Scientist: What is the target, and where does the binder sit?

Colleague: It is the chemotaxis protein CheW from Catenovulum agarivorans. A nanobody is modelled against strands and a nearby loop that mix hydrophobic and charged side chains. All structures and outcomes here are predictions, and experiments might disagree.

Scientist: I have both sequences, numbered sequentially rather than by an antibody scheme.

Target: MNKWVAFLINDTRYCCNIQQIKEVIPYSACNPFPGSNEYAEGILNIRGEIITIISGEKLLCDKNITQQNNILIIENDRQERIGLTVDKVDRIVEFDPAEIDTGVDTTSPNTTWVIGTINDANDLTVVVDFADLAAQQSSEVE

Starting nanobody: QVQLQESGGGLVQAGGSLRLSCAASGSSVSNASMGWYRQAPGKQREFVAISLREATLYAGSVKGRFTISRDNAKNTVYLQMNSLEPEDTAVYYCNVNLRYRDYWGQGTQVTVSA

Here is the predicted structure of the unmutated complex.
């Protein structure tokens, strides 16, 4: 069975496979980093590791109007890491990837990271994958 | 429809341990996402841990020190808190998410003295 962490950004529910989420930390103001992409808030030093912090609201909703209270530490299978700001962690849900409706392609302002949607008891959840985003940010360090 | 009762809080010195319990009644929670949140004075409620069956996710500040577990026969979720620090002082709330409803306990105070 496949397990996913659901989280909220600007009243929209997203989920990401639990294997990509290492931990959740409270929001901290970032140190700005010139030359970062348009979605980056900056960097944080987390236990000696410099991690790029990406605004989830800006990345997925193309907005920057709400205070996000949490950061998801996301890691791909190559151990490349980013932080993604979110409003809150909601729950763990379980579904098979085959249940994802991939035909919903334009309801989000930025669909680059969107795999599709899942309908869970009257709630629509946007399914996301951040493996390539983590790879992009880690290559900038070198 | 689901009622939650936390217990196990109290006063403990830094480095000590506590085990919080959250007993659910009214419905089985064996298939529910269950978790713990905490709120220190003057701060927003923050995430501590969630689980669904064997899957778990922790806040970075407690990972390696806290363990969430459940006993489905007793309809109860636990939080084992080891190596407690003064920064862990808070009211701890149990949460159960069953379908699209959130259920919350009334909270139990944990106080960690230096």

What does S to Y at position 33, in the binder's CDR1, do?

Colleague: Predicted binding is greatly reduced. S33 rests against target R91 and hydrogen-bonds to the backbone of target I92. With tyrosine there is no reliable pose, perhaps because the ring lacks room.

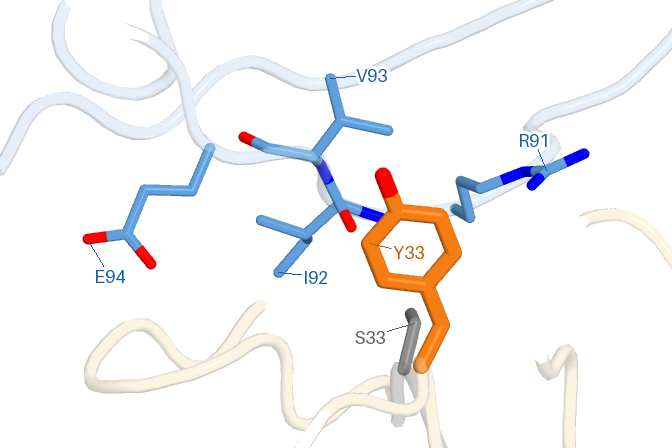
S to Y at position 33, overlaid on the earlier pose near target R91 and I92, with the old side chain gray, the new orange and target residues blue. Each close-up shows one of several predicted models, with close polar atoms joined by dashes; the text follows the consensus of the predictions, so the two can differ.

Scientist: And Y to F at position 100, in CDR3?

Colleague: That scores far below the start. Y100 touches target A121, and without its hydroxyl the binder cannot be placed confidently. This position may prefer a polar tip.

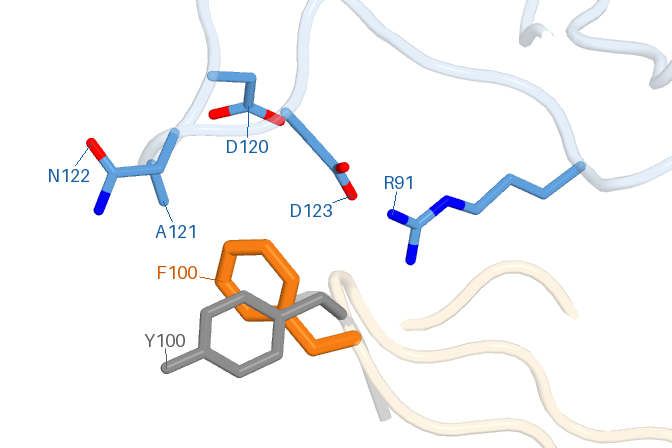
Y to F at position 100, near target A121.

Scientist: Suppose we combine S to R at position 33 with D to M at position 102, in CDR3.

Colleague: Computed binding goes down sharply, with no dependable pose. Methionine removes a negative charge near target D90, while arginine puts bulk and positive charge beside target R91. Crowding or repulsion is plausible, but the substitutions aren't separated.

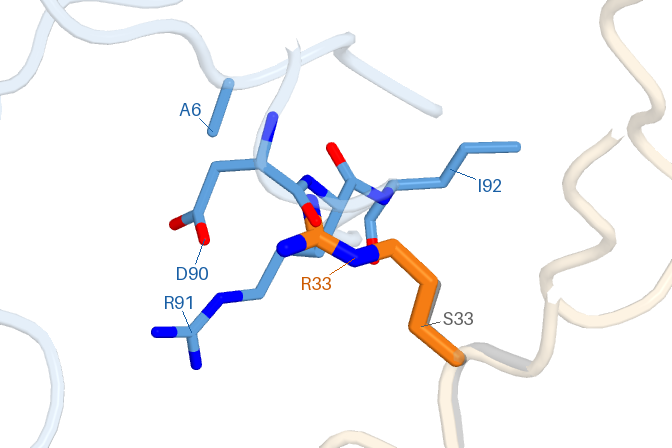
S to R at position 33, overlaid on the earlier pose near target D90 and R91.

Scientist: What about N to S at position 97, also in CDR3?

Colleague: It is expected to be a weaker binder. Serine still touches target R91 but loses asparagine's hydrogen bond to it, probably through shorter reach. Binder D102 gains a salt bridge to R91, while binder Y58 and K63 lose hydrogen bonds to the target's backbone.

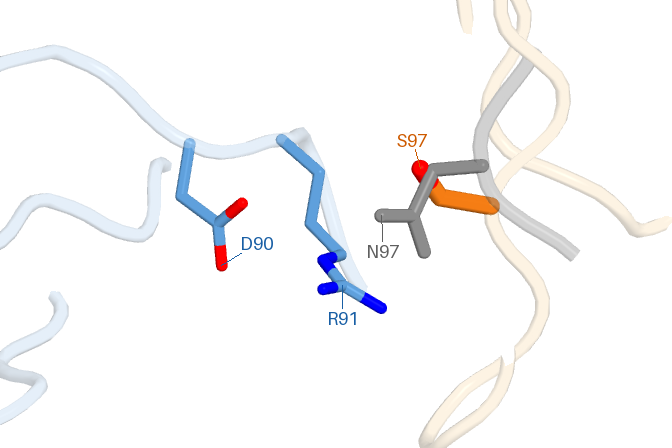
N to S at position 97, near target D90 and R91.

Scientist: How does L to M at position 57, in CDR2, fare?

Colleague: Predicted binding is reduced. Methionine keeps leucine's contacts with target V5, I21 and V24 and adds I18, but Y58 and K63 again lose their hydrogen bonds. Fit seems to matter more than reach on this hydrophobic patch.

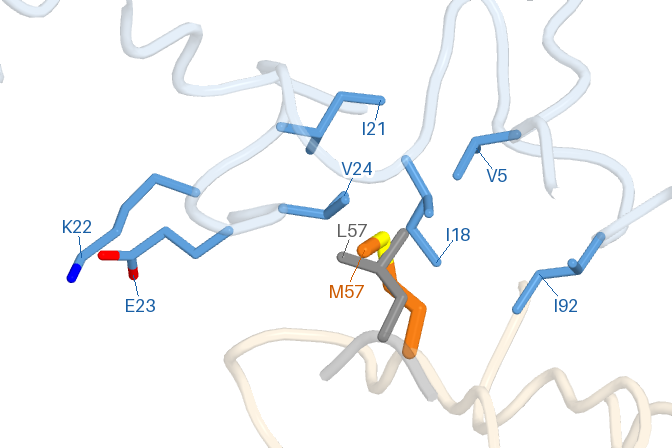
L to M at position 57, near target V5, I18, I21 and V24.

Scientist: Take S to T at position 33 with A to N at position 55, in CDR2.

Colleague: The pair is predicted to be very damaging, leaving the pose uncertain. Both enlarge small residues, S33 against target R91 and A55 against target K3. This step alone cannot assign the blame.

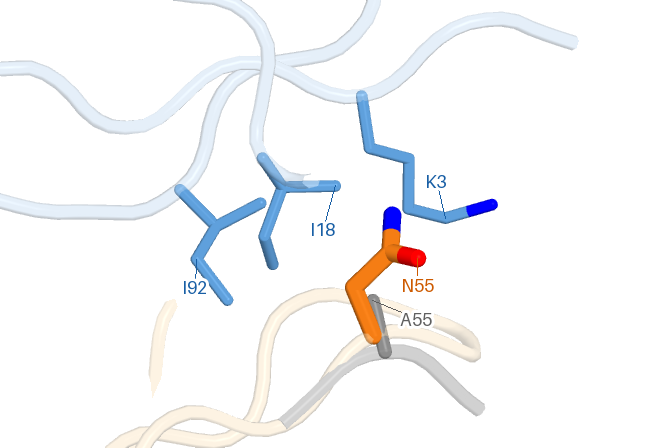
A to N at position 55, overlaid on the earlier pose near target K3.

Scientist: And I to P at position 50, in CDR2?

Colleague: Computed binding falls steeply, and no convincing pose emerges. I50 lies against target R91 and I92. Proline likely sacrifices that packing and distorts the binder's backbone.

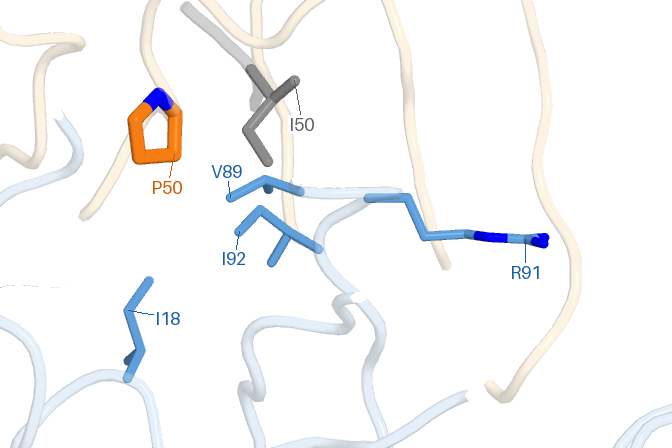
I to P at position 50, near target R91 and I92.

Scientist: Staying in CDR2, what of R to N at position 53 with Y to D at position 58?

Colleague: It scores far below the start, still the running best. R53 forms a salt bridge with target E94, despite the like charge of K3 nearby, and Y58 bonds backbone to backbone with target V24. The variant's placement is too uncertain to show what replaces these.

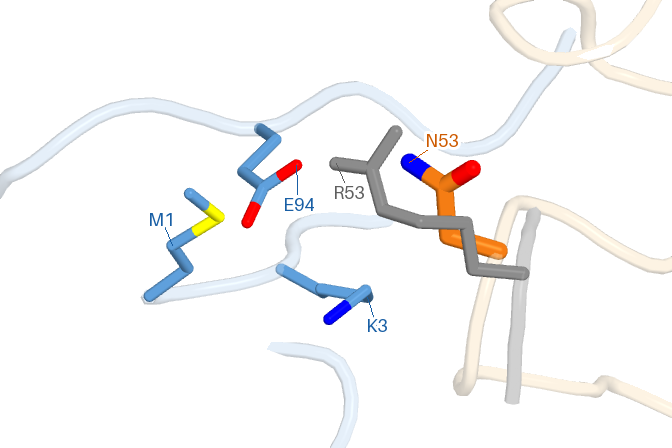
R to N at position 53, overlaid on the earlier pose near target K3 and E94.

Scientist: What does Y to K at position 100 do?

Colleague: Predicted binding is improved, and this becomes the running best. Where tyrosine touched target A121, lysine lies against D120 and D123 and hydrogen-bonds to the D120 backbone. A flexible, positive side chain plausibly suits this acidic target loop.

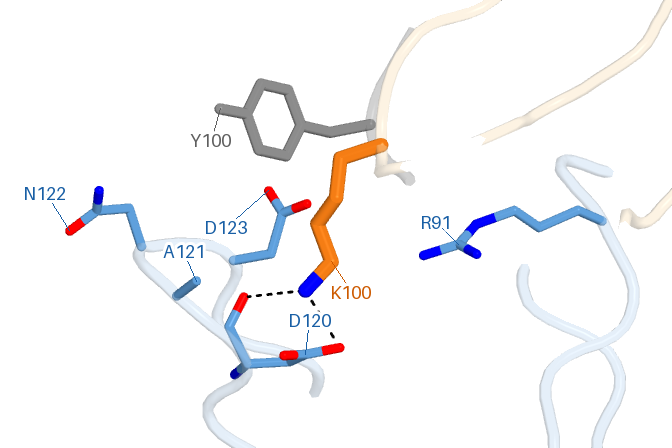
Y to K at position 100, near target D120, A121 and D123.

Scientist: With K100 kept, how about R to N at position 53 and Y to V at position 58?

Colleague: Predicted binding is essentially unchanged, so neither is kept. N53 only grazes target K3 and E94, and V58 loses the bond to target V24. Target R91 trades its bond with binder N97 for bonds with N95 and D102, possibly compensating. The earlier pair's drop may therefore reflect aspartate at 58, though the background differs.

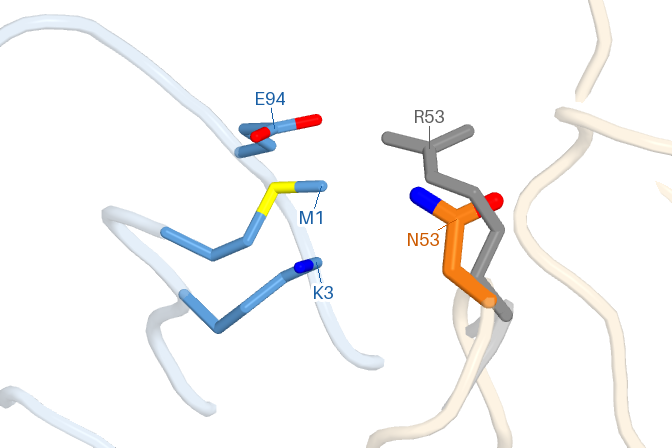
R to N at position 53, near target K3 and E94.

Scientist: And I to V at position 50 with L to F at position 57?

Colleague: That is expected to be a much weaker binder, without a trustworthy pose. Valine offers less to target R91 and I92, and phenylalanine may crowd the target patch around V5 and V24. Either could be responsible.

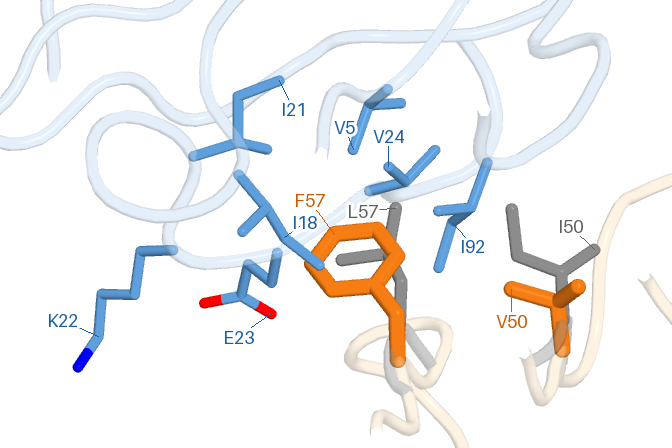
L to F at position 57 and I to V at position 50, near target V5, V24 and I92.

Scientist: Consider L to I at position 57 with K to N at position 100.

Colleague: It scores below the running best. N100 hydrogen-bonds to target R91, D123 and the backbone of D120 and A121, but lacks lysine's charge. I57 gains target I18 while leaving E23 and V24, and binder Y58 loses its backbone bond. Extra hydrogen bonds at one position don't guarantee an overall gain.

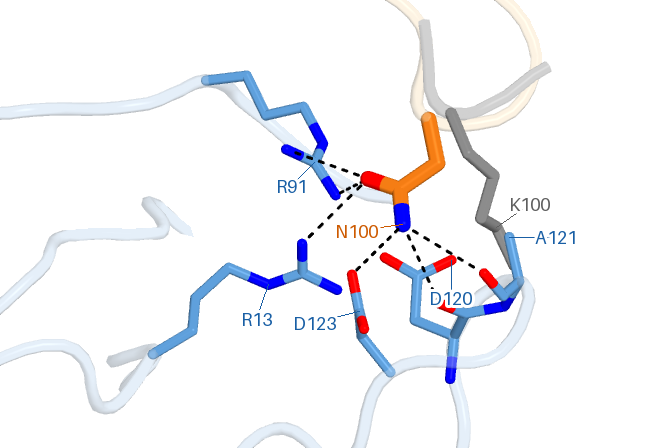
K to N at position 100, near target R91, D120, A121 and D123.

Scientist: What happens with L to T at position 52, in CDR2?

Colleague: Computed binding goes far down. Leucine covers target I92 and V93, whereas threonine meets K3 in a shifted pose. Binder S33 loses its bond to target I92, and framework F47 leaves target V24. Leucine may help anchor the orientation.

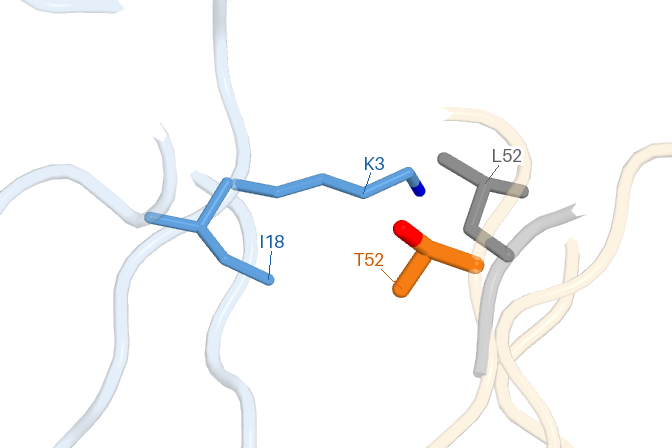
L to T at position 52, near target K3 and I18, with the old binder overlaid on the new pose.

Scientist: And L to I at position 52?

Colleague: This too is predicted to be severely damaging, with no settled pose. Isoleucine is similarly hydrophobic but, like threonine, branches next to the backbone, which may fit poorly beside target I92 and V93.

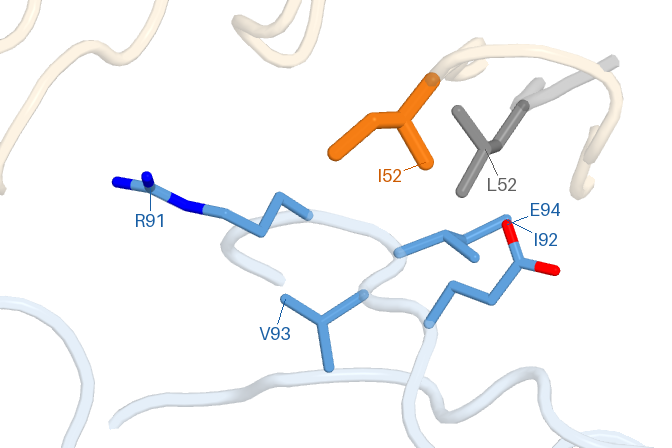
L to I at position 52, near target I92 and V93.

Scientist: How about S to T at position 33 with L to K at position 98, in CDR3?

Colleague: Together they are predicted to be advantageous, and both are kept. T33 retains the bond to target I92 and leans on R91, which serine in the running best no longer does. Neither residue at 98 steadily touches the target, and some contacts elsewhere disappear. The contacts don't establish which substitution helps.

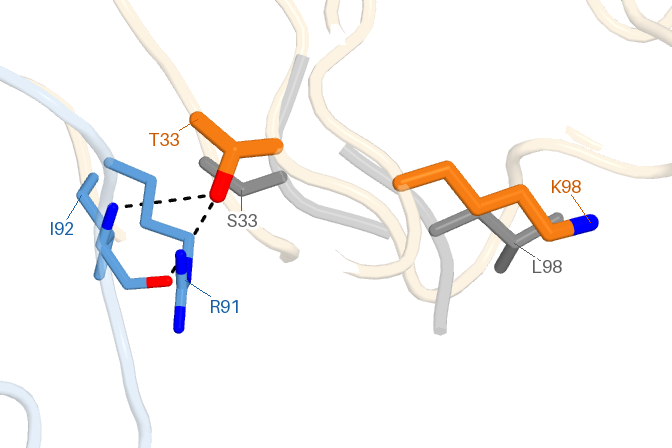
S to T at position 33 and L to K at position 98, with target R91 and I92.

Scientist: Which design is best overall?

Colleague: The one carrying T33, K98 and K100. It scores far above the start, with a confidently predicted interface.

Its sequence: QVQLQESGGGLVQAGGSLRLSCAASGSSVSNATMGWYRQAPGKQREFVAISLREATLYAGSVKGRFTISRDNAKNTVYLQMNSLEPEDTAVYYCNVNKRKRDYWGQGTQVTVSA

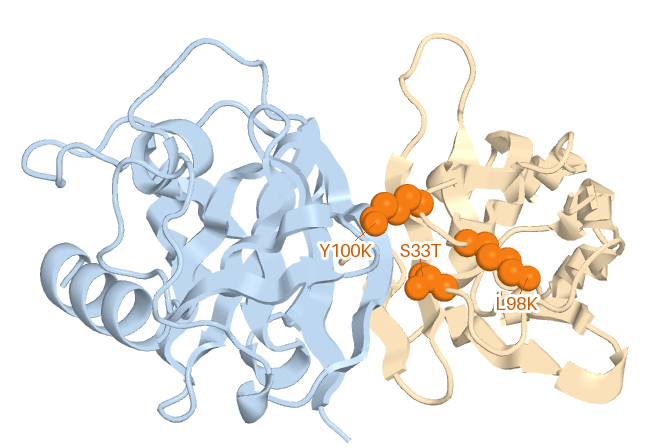
The final complex, with the target pale blue, the binder pale orange and side chains changed from the start as orange spheres.

Scientist: So what does this target want from a binder?

Colleague: The predictions favor a small hydroxyl-bearing residue at 33 and isoleucine at 50 against target R91 and I92, leucine at 52 beside I92, and leucine at 57 on the V5, I21 and V24 patch. They favor lysine at 100 by the acidic loop, and asparagine over serine at 97. Binder F47 adds packing, while Y58, G60 and K63 hydrogen-bond to the target's backbone. They argue against bulk at 33, proline at 50, phenylalanine at 100 and reshaping either leucine, even conservatively.